# Minibinder mutations against Mediator subunit 31

The target is Mediator of RNA polymerase II transcription subunit 31.

Target sequence: MMAGKVLPETEEQNKIRFQVELEFVQCLANPNYIHFLAQRGYLKEQTFVNYLRYLQYWREPEYARYLKYPMCLHFLELLQHEHFRRECVSAQVSNH

Starting binder sequence: DEIIKILFELLKKSDDEQFFLALISILLAISLKEYGEEYGDEVAKEMAKRYYRLAKKYLKEIYEKKKDKDDEDKEIIEKLYKFIKN

The two are predicted to dock like this:
Amino acid sequence: MMAGKVLPETEEQNKIRFQVELEFVQCLANPNYIHFLAQRGYLKEQTFVNYLRYLQYWREPEYARYLKYPMCLHFLELLQHEHFRRECVSAQVSNH
Amino acid sequence: DEIIKILFELLKKSDDEQFFLALISILLAISLKEYGEEYGDEVAKEMAKRYYRLAKKYLKEIYEKKKDKDDEDKEIIEKLYKFIKN
């Protein structure tokens, strides 16, 4: 569905997509936001999970160098696992 | 809640990567706006505005490409555009 390869979009649209995804992937460094997404049912939707899998291209060195909050990659990896996604729904930010 | 369900249903049937990106941008904008309002996070609210603007741009371009095709996507695109209008 989605890939980091050539898309049927203009060069400007590709640049905008890059910037949007850069900002979003870094939101995943915020555990409160991840918990919020889980509470609202985003993490149980397979299409959203597929998008998170697609975002793993930010792990490649040529993309990772743009990350101000590289901790987002740790959470992105955890989000690939269904057991973690389930824990985010039932666990709260204050779950100690 | 109803709009989020509709957006996920549209994502499941989306074959157009540009339409998919528009839908994702709307979902991200909704999540960031609601998160920002609930947590008092002004940065999240500003990010939501940028994602709404991006979604609006994608939808406008998709609508122009699809105006000669008479299918359900055209009406749905118009409804989405009205929803994200500032």

All structures and outcomes here are computed predictions of the interface, and none has been tested by experiment.

## p.Asp68Lys

The binder mutation p.Asp68Lys leaves predicted binding essentially unchanged. It reverses a charge in a loop where neither side chain makes lasting contact with the target. The starting design remains the running best.

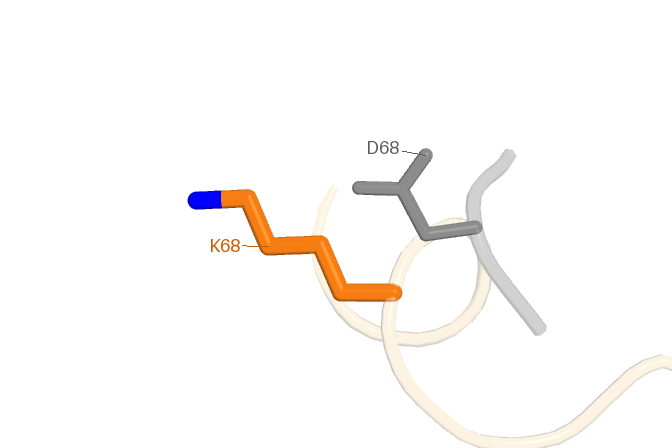
Binder mutation p.Asp68Lys, with the old side chain gray and the new one orange; target residues, blue in these close-ups, are too distant to appear. Only one of the repeated predictions is pictured each time, with dashes for its possible hydrogen bonds; the text counts only contacts that most of the models share.

## p.Leu11Met, p.Tyr35Trp, p.Leu54Val

Together, p.Leu11Met, p.Tyr35Trp and p.Leu54Val are predicted to be neutral and are not kept. Binder Met11 still lies against target Thr47, while the shorter Val54 only grazes target Ile16 and Val20. Binder Trp35 retains contact with target Asn32, Tyr33 and Phe36 but loses the hydrogen bond to target Asn30, which suggests that this bond is dispensable here.

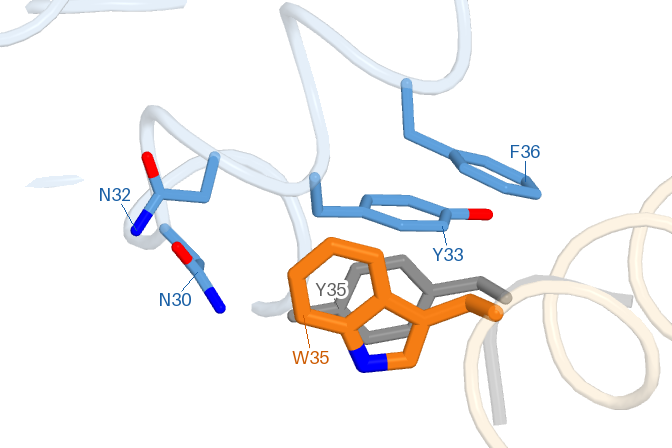
p.Tyr35Trp beside target Asn30, Asn32, Tyr33 and Phe36.

## p.Lys67Asp

With p.Lys67Asp, predicted binding is improved, and the variant becomes the running best. Neither version of this loop residue steadily touches the target, and binder Ser31 loses its packing against target Tyr33, so the contacts do not explain the gain.

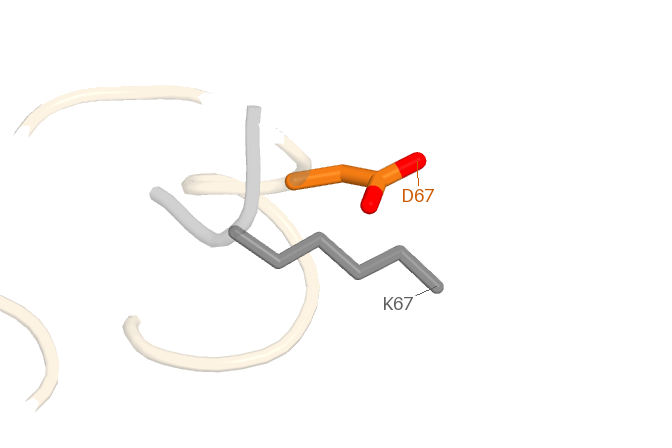
p.Lys67Asp, with the old binder overlaid on the new pose and no target residue near enough to draw.

## p.Phe20Trp, p.Leu21Phe, p.Leu28Ser, p.Asp68Lys

The variant combining p.Phe20Trp, p.Leu21Phe, p.Leu28Ser and p.Asp68Lys comes out ahead in the prediction, and all four mutations are carried forward. In the binder's second helix, Trp20 rests on target Tyr51, which phenylalanine only brushed. Binder Phe21 extends its contacts beyond target Arg17 to Ala3, Leu7 and Tyr54.

The small Ser28 gives up most of leucine's packing against target Phe24, Phe48 and Tyr51, and Lys68 remains out of contact. Elsewhere, binder Ile24 gains target Phe48, while binder Arg50 loses its salt bridge to target Glu23. The broader aromatic surfaces may outweigh the losses, but no mutation can be credited individually.

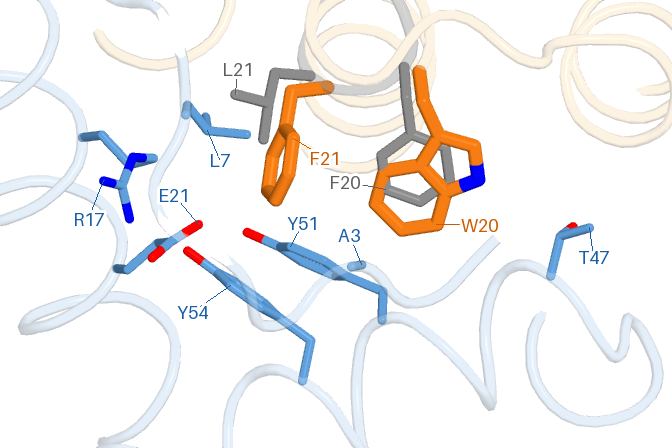
p.Leu21Phe and p.Phe20Trp among target Ala3, Leu7, Arg17, Tyr51 and Tyr54.

## p.Ile4Val, p.Phe21Asn, p.Tyr35Phe, p.Tyr58Thr

Predicted binding is reduced by p.Ile4Val, p.Phe21Asn, p.Tyr35Phe and p.Tyr58Thr, so the running best stands. Binder Val4 settles against target Tyr42, but Asn21 keeps only target Arg17 from its former partners. Binder Phe35 and Thr58 lose hydrogen bonds to target Asn30 and Glu9, respectively. These losses probably exceed the gain in packing.

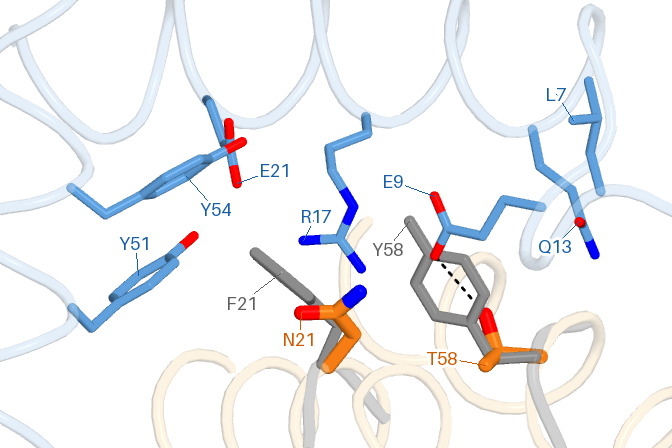
p.Phe21Asn and p.Tyr58Thr near target Leu7, Glu9, Gln13, Arg17 and Tyr54.

## p.Tyr58Trp

On its own, p.Tyr58Trp is predicted to be deleterious and is dropped. The larger ring, in the binder's third helix, adds target Ile16 and Arg17 to its contact with Gln13. However, the hydrogen bond to target Glu9 disappears, as does a backbone hydrogen bond between binder Lys57 and target Gln13. A well-placed hydroxyl appears to be worth more here than extra surface.

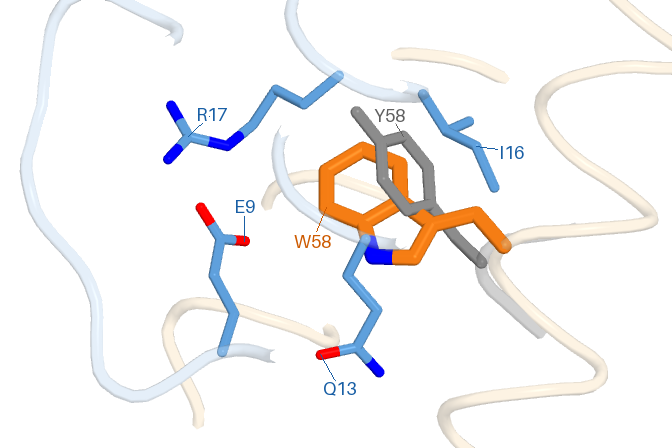
p.Tyr58Trp, with the old binder overlaid on the new pose, beside target Glu9, Gln13, Ile16 and Arg17.

## p.Glu17Lys, p.Ile24Leu, p.Tyr58Val

The combination of p.Glu17Lys, p.Ile24Leu and p.Tyr58Val falls behind in the prediction and is discarded. Binder Lys17 loses glutamate's contacts with target Met1 and Leu7. Binder Leu24, branched differently from isoleucine, keeps target Tyr51 but misses Phe48, and Val58 cannot hydrogen-bond to target Glu9. Any of these losses could contribute.

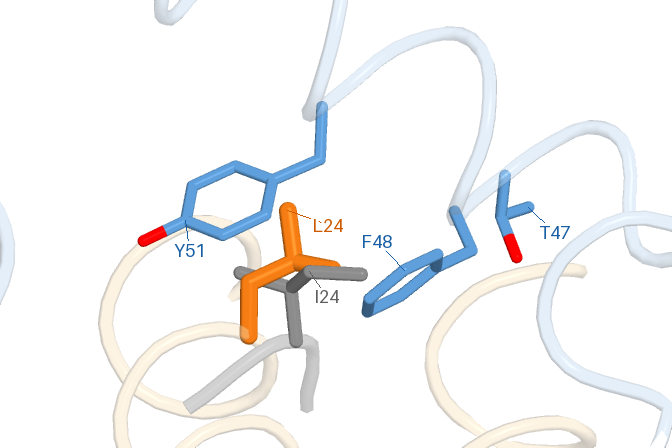
p.Ile24Leu beside target Thr47, Phe48 and Tyr51.

## p.Asp15Trp, p.Asp16Tyr, p.Tyr35Ile, p.Tyr51Val

With p.Asp15Trp, p.Asp16Tyr, p.Tyr35Ile and p.Tyr51Val, predicted binding is sharply reduced, and none is retained. The binder cannot be placed reliably, so its new contacts are unknown. The two loop aspartates had no stable partners, whereas binder Tyr35 covered target Asn32, Tyr33 and Phe36, and binder Tyr51 lay against target Val20 and Phe24. Removing both rings is a plausible cause.

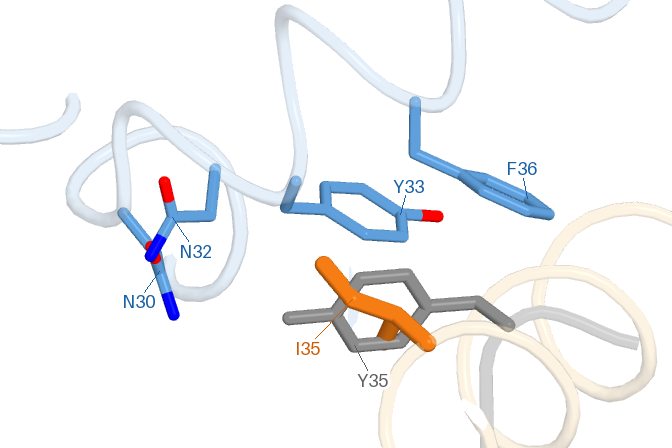
p.Tyr35Ile with target Asn30, Asn32, Tyr33 and Phe36.

## p.Leu11Gln, p.Glu34Tyr, p.Tyr35Ile

The set p.Leu11Gln, p.Glu34Tyr and p.Tyr35Ile is predicted to be strongly deleterious and is rejected. The pose is again too uncertain to interpret. The mutations make the binder's contact with target Thr47 polar, remove a carboxylate that paired with target Arg40, and take away the ring at binder position 35. Isoleucine there is common to both uncertain poses, though it is never tested alone.

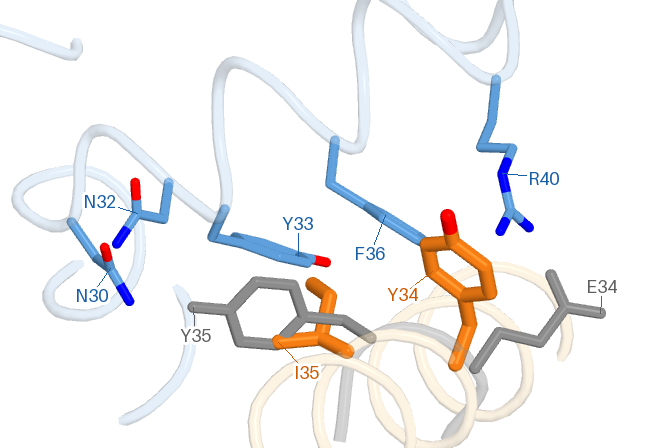
p.Tyr35Ile and p.Glu34Tyr, overlaid on the earlier pose, near target Asn30, Tyr33, Phe36 and Arg40.

## p.Phe21Arg, p.Glu34Asp, p.Lys69Leu

Introducing p.Phe21Arg, p.Glu34Asp and p.Lys69Leu is predicted to be beneficial, giving a new running best. Binder Arg21 gives up target Ala3 and Leu7 for a salt bridge to target Glu9 and a hydrogen bond to target Tyr54. It still lies along target Arg17 despite their like charges. Arginine may suit this mixed surface because its long stem can pack while its tip finds polar partners.

Binder Asp34 preserves the contacts with target Phe36 and Arg40, and Leu69 gives a previously unengaged loop position a hydrophobic contact with target Met2. The gain cannot be divided among the three.

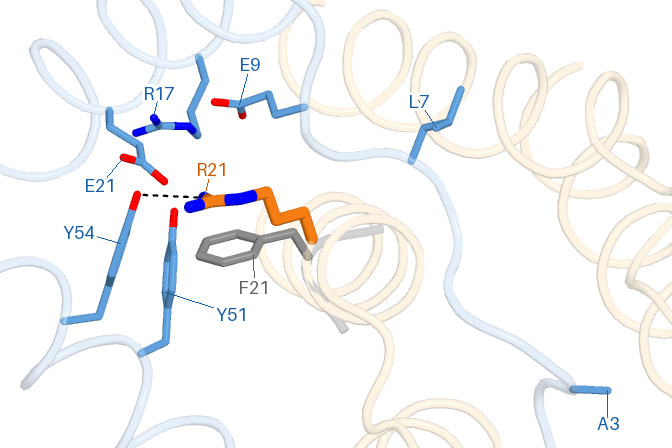
p.Phe21Arg among target Ala3, Leu7, Glu9, Arg17 and Tyr54.

## p.Ile24Asn, p.Leu32Ile, p.Tyr35Phe

The variant with p.Ile24Asn, p.Leu32Ile and p.Tyr35Phe comes out far behind in the prediction and is set aside. Binder Asn24 loses target Phe48 and brings a polar amide to an aromatic patch, probably a poor match. Binder Ile32 exchanges target Phe24 for Cys27, and Phe35 lacks the bond to target Asn30. The salt bridge from binder Asp34 to target Arg40 also breaks.

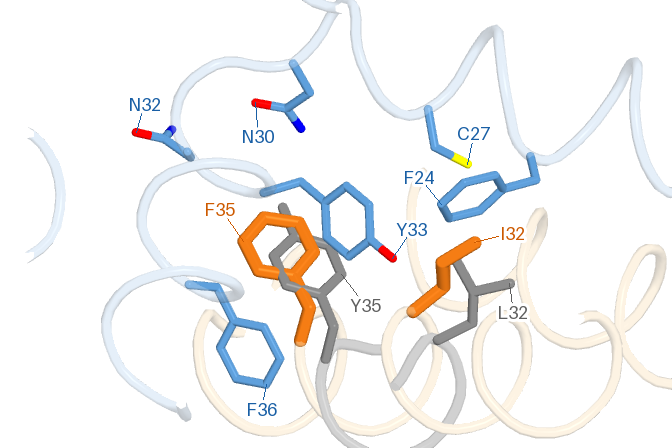
p.Tyr35Phe and p.Leu32Ile near target Phe24, Cys27, Asn30, Tyr33 and Phe36.

## p.Ile4Val, p.Tyr35Phe, p.Tyr58Val

Under p.Ile4Val, p.Tyr35Phe and p.Tyr58Val, predicted binding is greatly reduced, and the running best holds. Binder Val4, like isoleucine, hardly reaches target Tyr42. Binder Phe35 keeps its packing without the hydrogen bond, while Val58 leaves target Glu9 and Gln13. Binder Gln18, Ser31 and Lys57 also lose hydrogen bonds involving backbone atoms, suggesting a wider loosening of the interface.

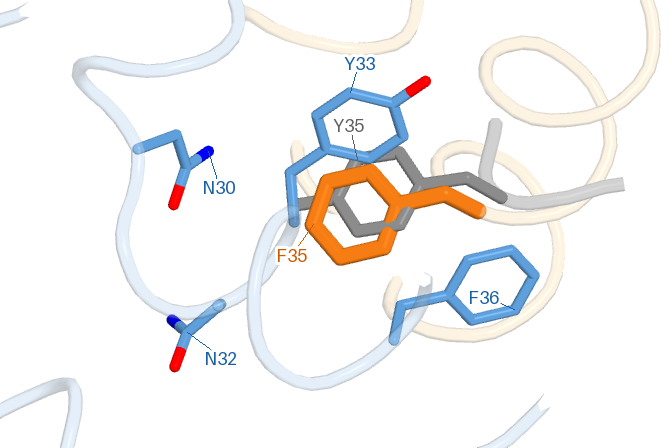
p.Tyr35Phe against target Asn30, Asn32, Tyr33 and Phe36.

## p.Tyr35Phe, p.Met47Lys, p.Asp67Lys

Combined, p.Tyr35Phe, p.Met47Lys and p.Asp67Lys are predicted to be deleterious and go no further. Binder Met47 fitted against target Glu23, Phe24 and Cys27, whereas lysine makes only glancing contact. The pose shifts, and binder Arg21 loses its salt bridge to target Glu9. Losing the bond to target Asn30 and undoing the earlier gain at binder position 67 may also contribute.

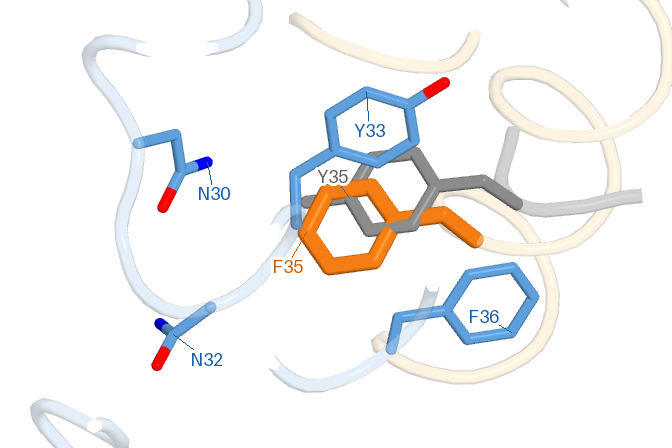
p.Tyr35Phe near target Asn30, Asn32, Tyr33 and Phe36.

## p.Lys12His, p.Glu38Asp, p.Tyr39His

Predicted binding is about unchanged with p.Lys12His, p.Glu38Asp and p.Tyr39His, which are not adopted. Binder position 12 stays marginal, and the shorter Asp38 still pairs with target Arg40. Binder His39 loses tyrosine's contact with target Asn32, apparently at little cost.

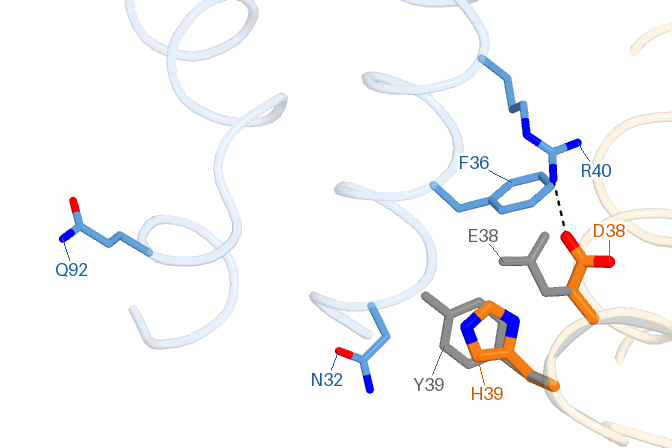
p.Glu38Asp and p.Tyr39His near target Asn32, Phe36, Arg40 and Gln92.

## p.Leu11Thr, p.Leu32Met, p.Tyr58Asp

The mutations p.Leu11Thr, p.Leu32Met and p.Tyr58Asp put the variant far behind in the prediction, and it is dropped. Binder Thr11 adds a hydrogen bond to target Thr47, and Met32 adds contact with target Cys27. Binder Asp58 forms a salt bridge to target Arg17 but places a negative charge beside target Glu9, tyrosine's former partner. Repulsion and the missing ring may outweigh the new contacts.

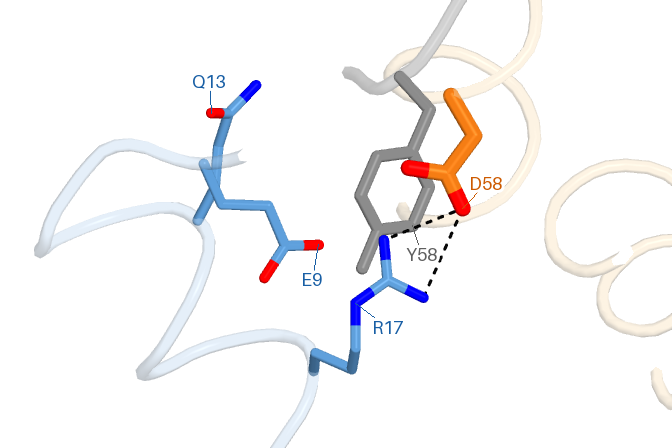
p.Tyr58Asp beside target Glu9, Gln13 and Arg17.

## p.Arg21Tyr, p.Ser28Asn, p.Tyr58Lys, p.Glu61Asp

Jointly, p.Arg21Tyr, p.Ser28Asn, p.Tyr58Lys and p.Glu61Asp are predicted to be strongly deleterious and are not kept. Binder Tyr21, Asn28 and Asp61 hydrogen-bond to target Glu21, Tyr51 and Gln13, respectively, and Lys58 replaces Arg21 as the salt-bridge partner of target Glu9. Packing is lost, however, at binder position 58, between binder Ile24 and target Phe48, and between binder Leu54 and target Ile16 and Arg17. The new polar bonds seem unable to compensate.

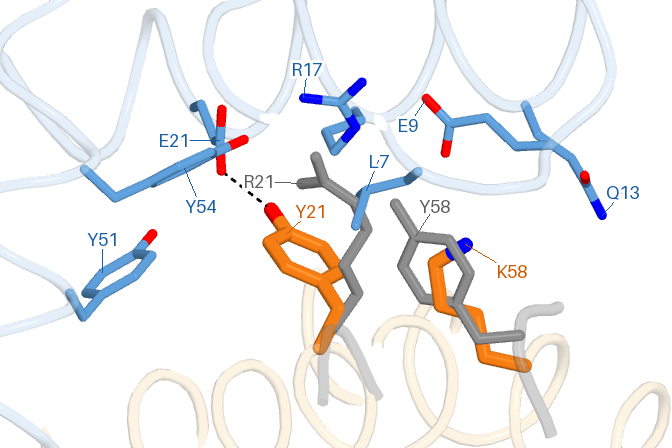
p.Arg21Tyr and p.Tyr58Lys among target Leu7, Glu9, Gln13, Arg17 and Glu21.

## The resulting design and the target's preferences

The best design overall carries p.Phe20Trp, p.Leu21Arg, p.Leu28Ser, p.Glu34Asp, p.Lys67Asp, p.Asp68Lys and p.Lys69Leu relative to the start. Its predicted binding is greatly improved, and its interface is modelled with confidence.

Final binder sequence: DEIIKILFELLKKSDDEQFWRALISILSAISLKDYGEEYGDEVAKEMAKRYYRLAKKYLKEIYEKKDKLDDEDKEIIEKLYKFIKN

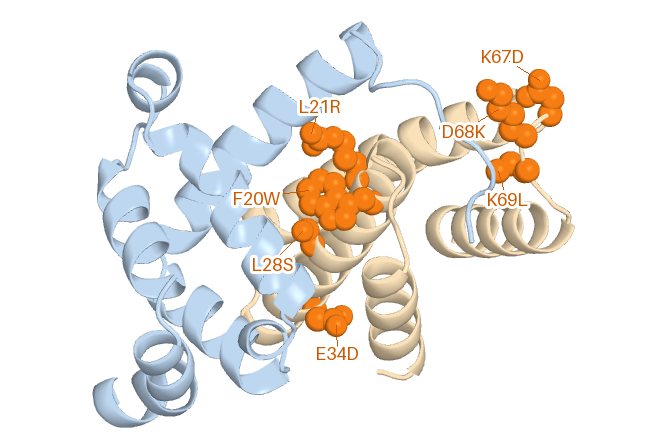
The final complex, with the target pale blue, the binder pale orange and the side chains that differ from the start as orange spheres.

The predictions favor hydrophobic and aromatic side chains over the target's helical surface. Binder Trp20 and Ile24 cover target Tyr51, Tyr54 and Phe48, while binder Leu32, Met47 and Tyr51 surround target Phe24. Binder Phe8, never varied, lies against target Tyr42 and Phe48. Position 35 appears to need a large aromatic ring against target Tyr33 and Phe36, with tyrosine the best-supported choice and tryptophan tolerated.

Around this packing, the predictions favor acidic residues at binder positions 34 and 38 for target Arg40, and Arg21 with Tyr58 for target Glu9. Every variant replacing Tyr58 falls behind, although only tryptophan is tested alone. Binder Leu69 offers a hydrophobic partner for target Met2, and Asp67 helps for reasons the contacts leave open.

On the evidence of combined mutations, the predictions disfavor polar or charged residues at binder positions 24 and 47, small aliphatic replacements for the rings at 35 and 51, and new hydrogen bonds or salt bridges gained at the expense of established packing.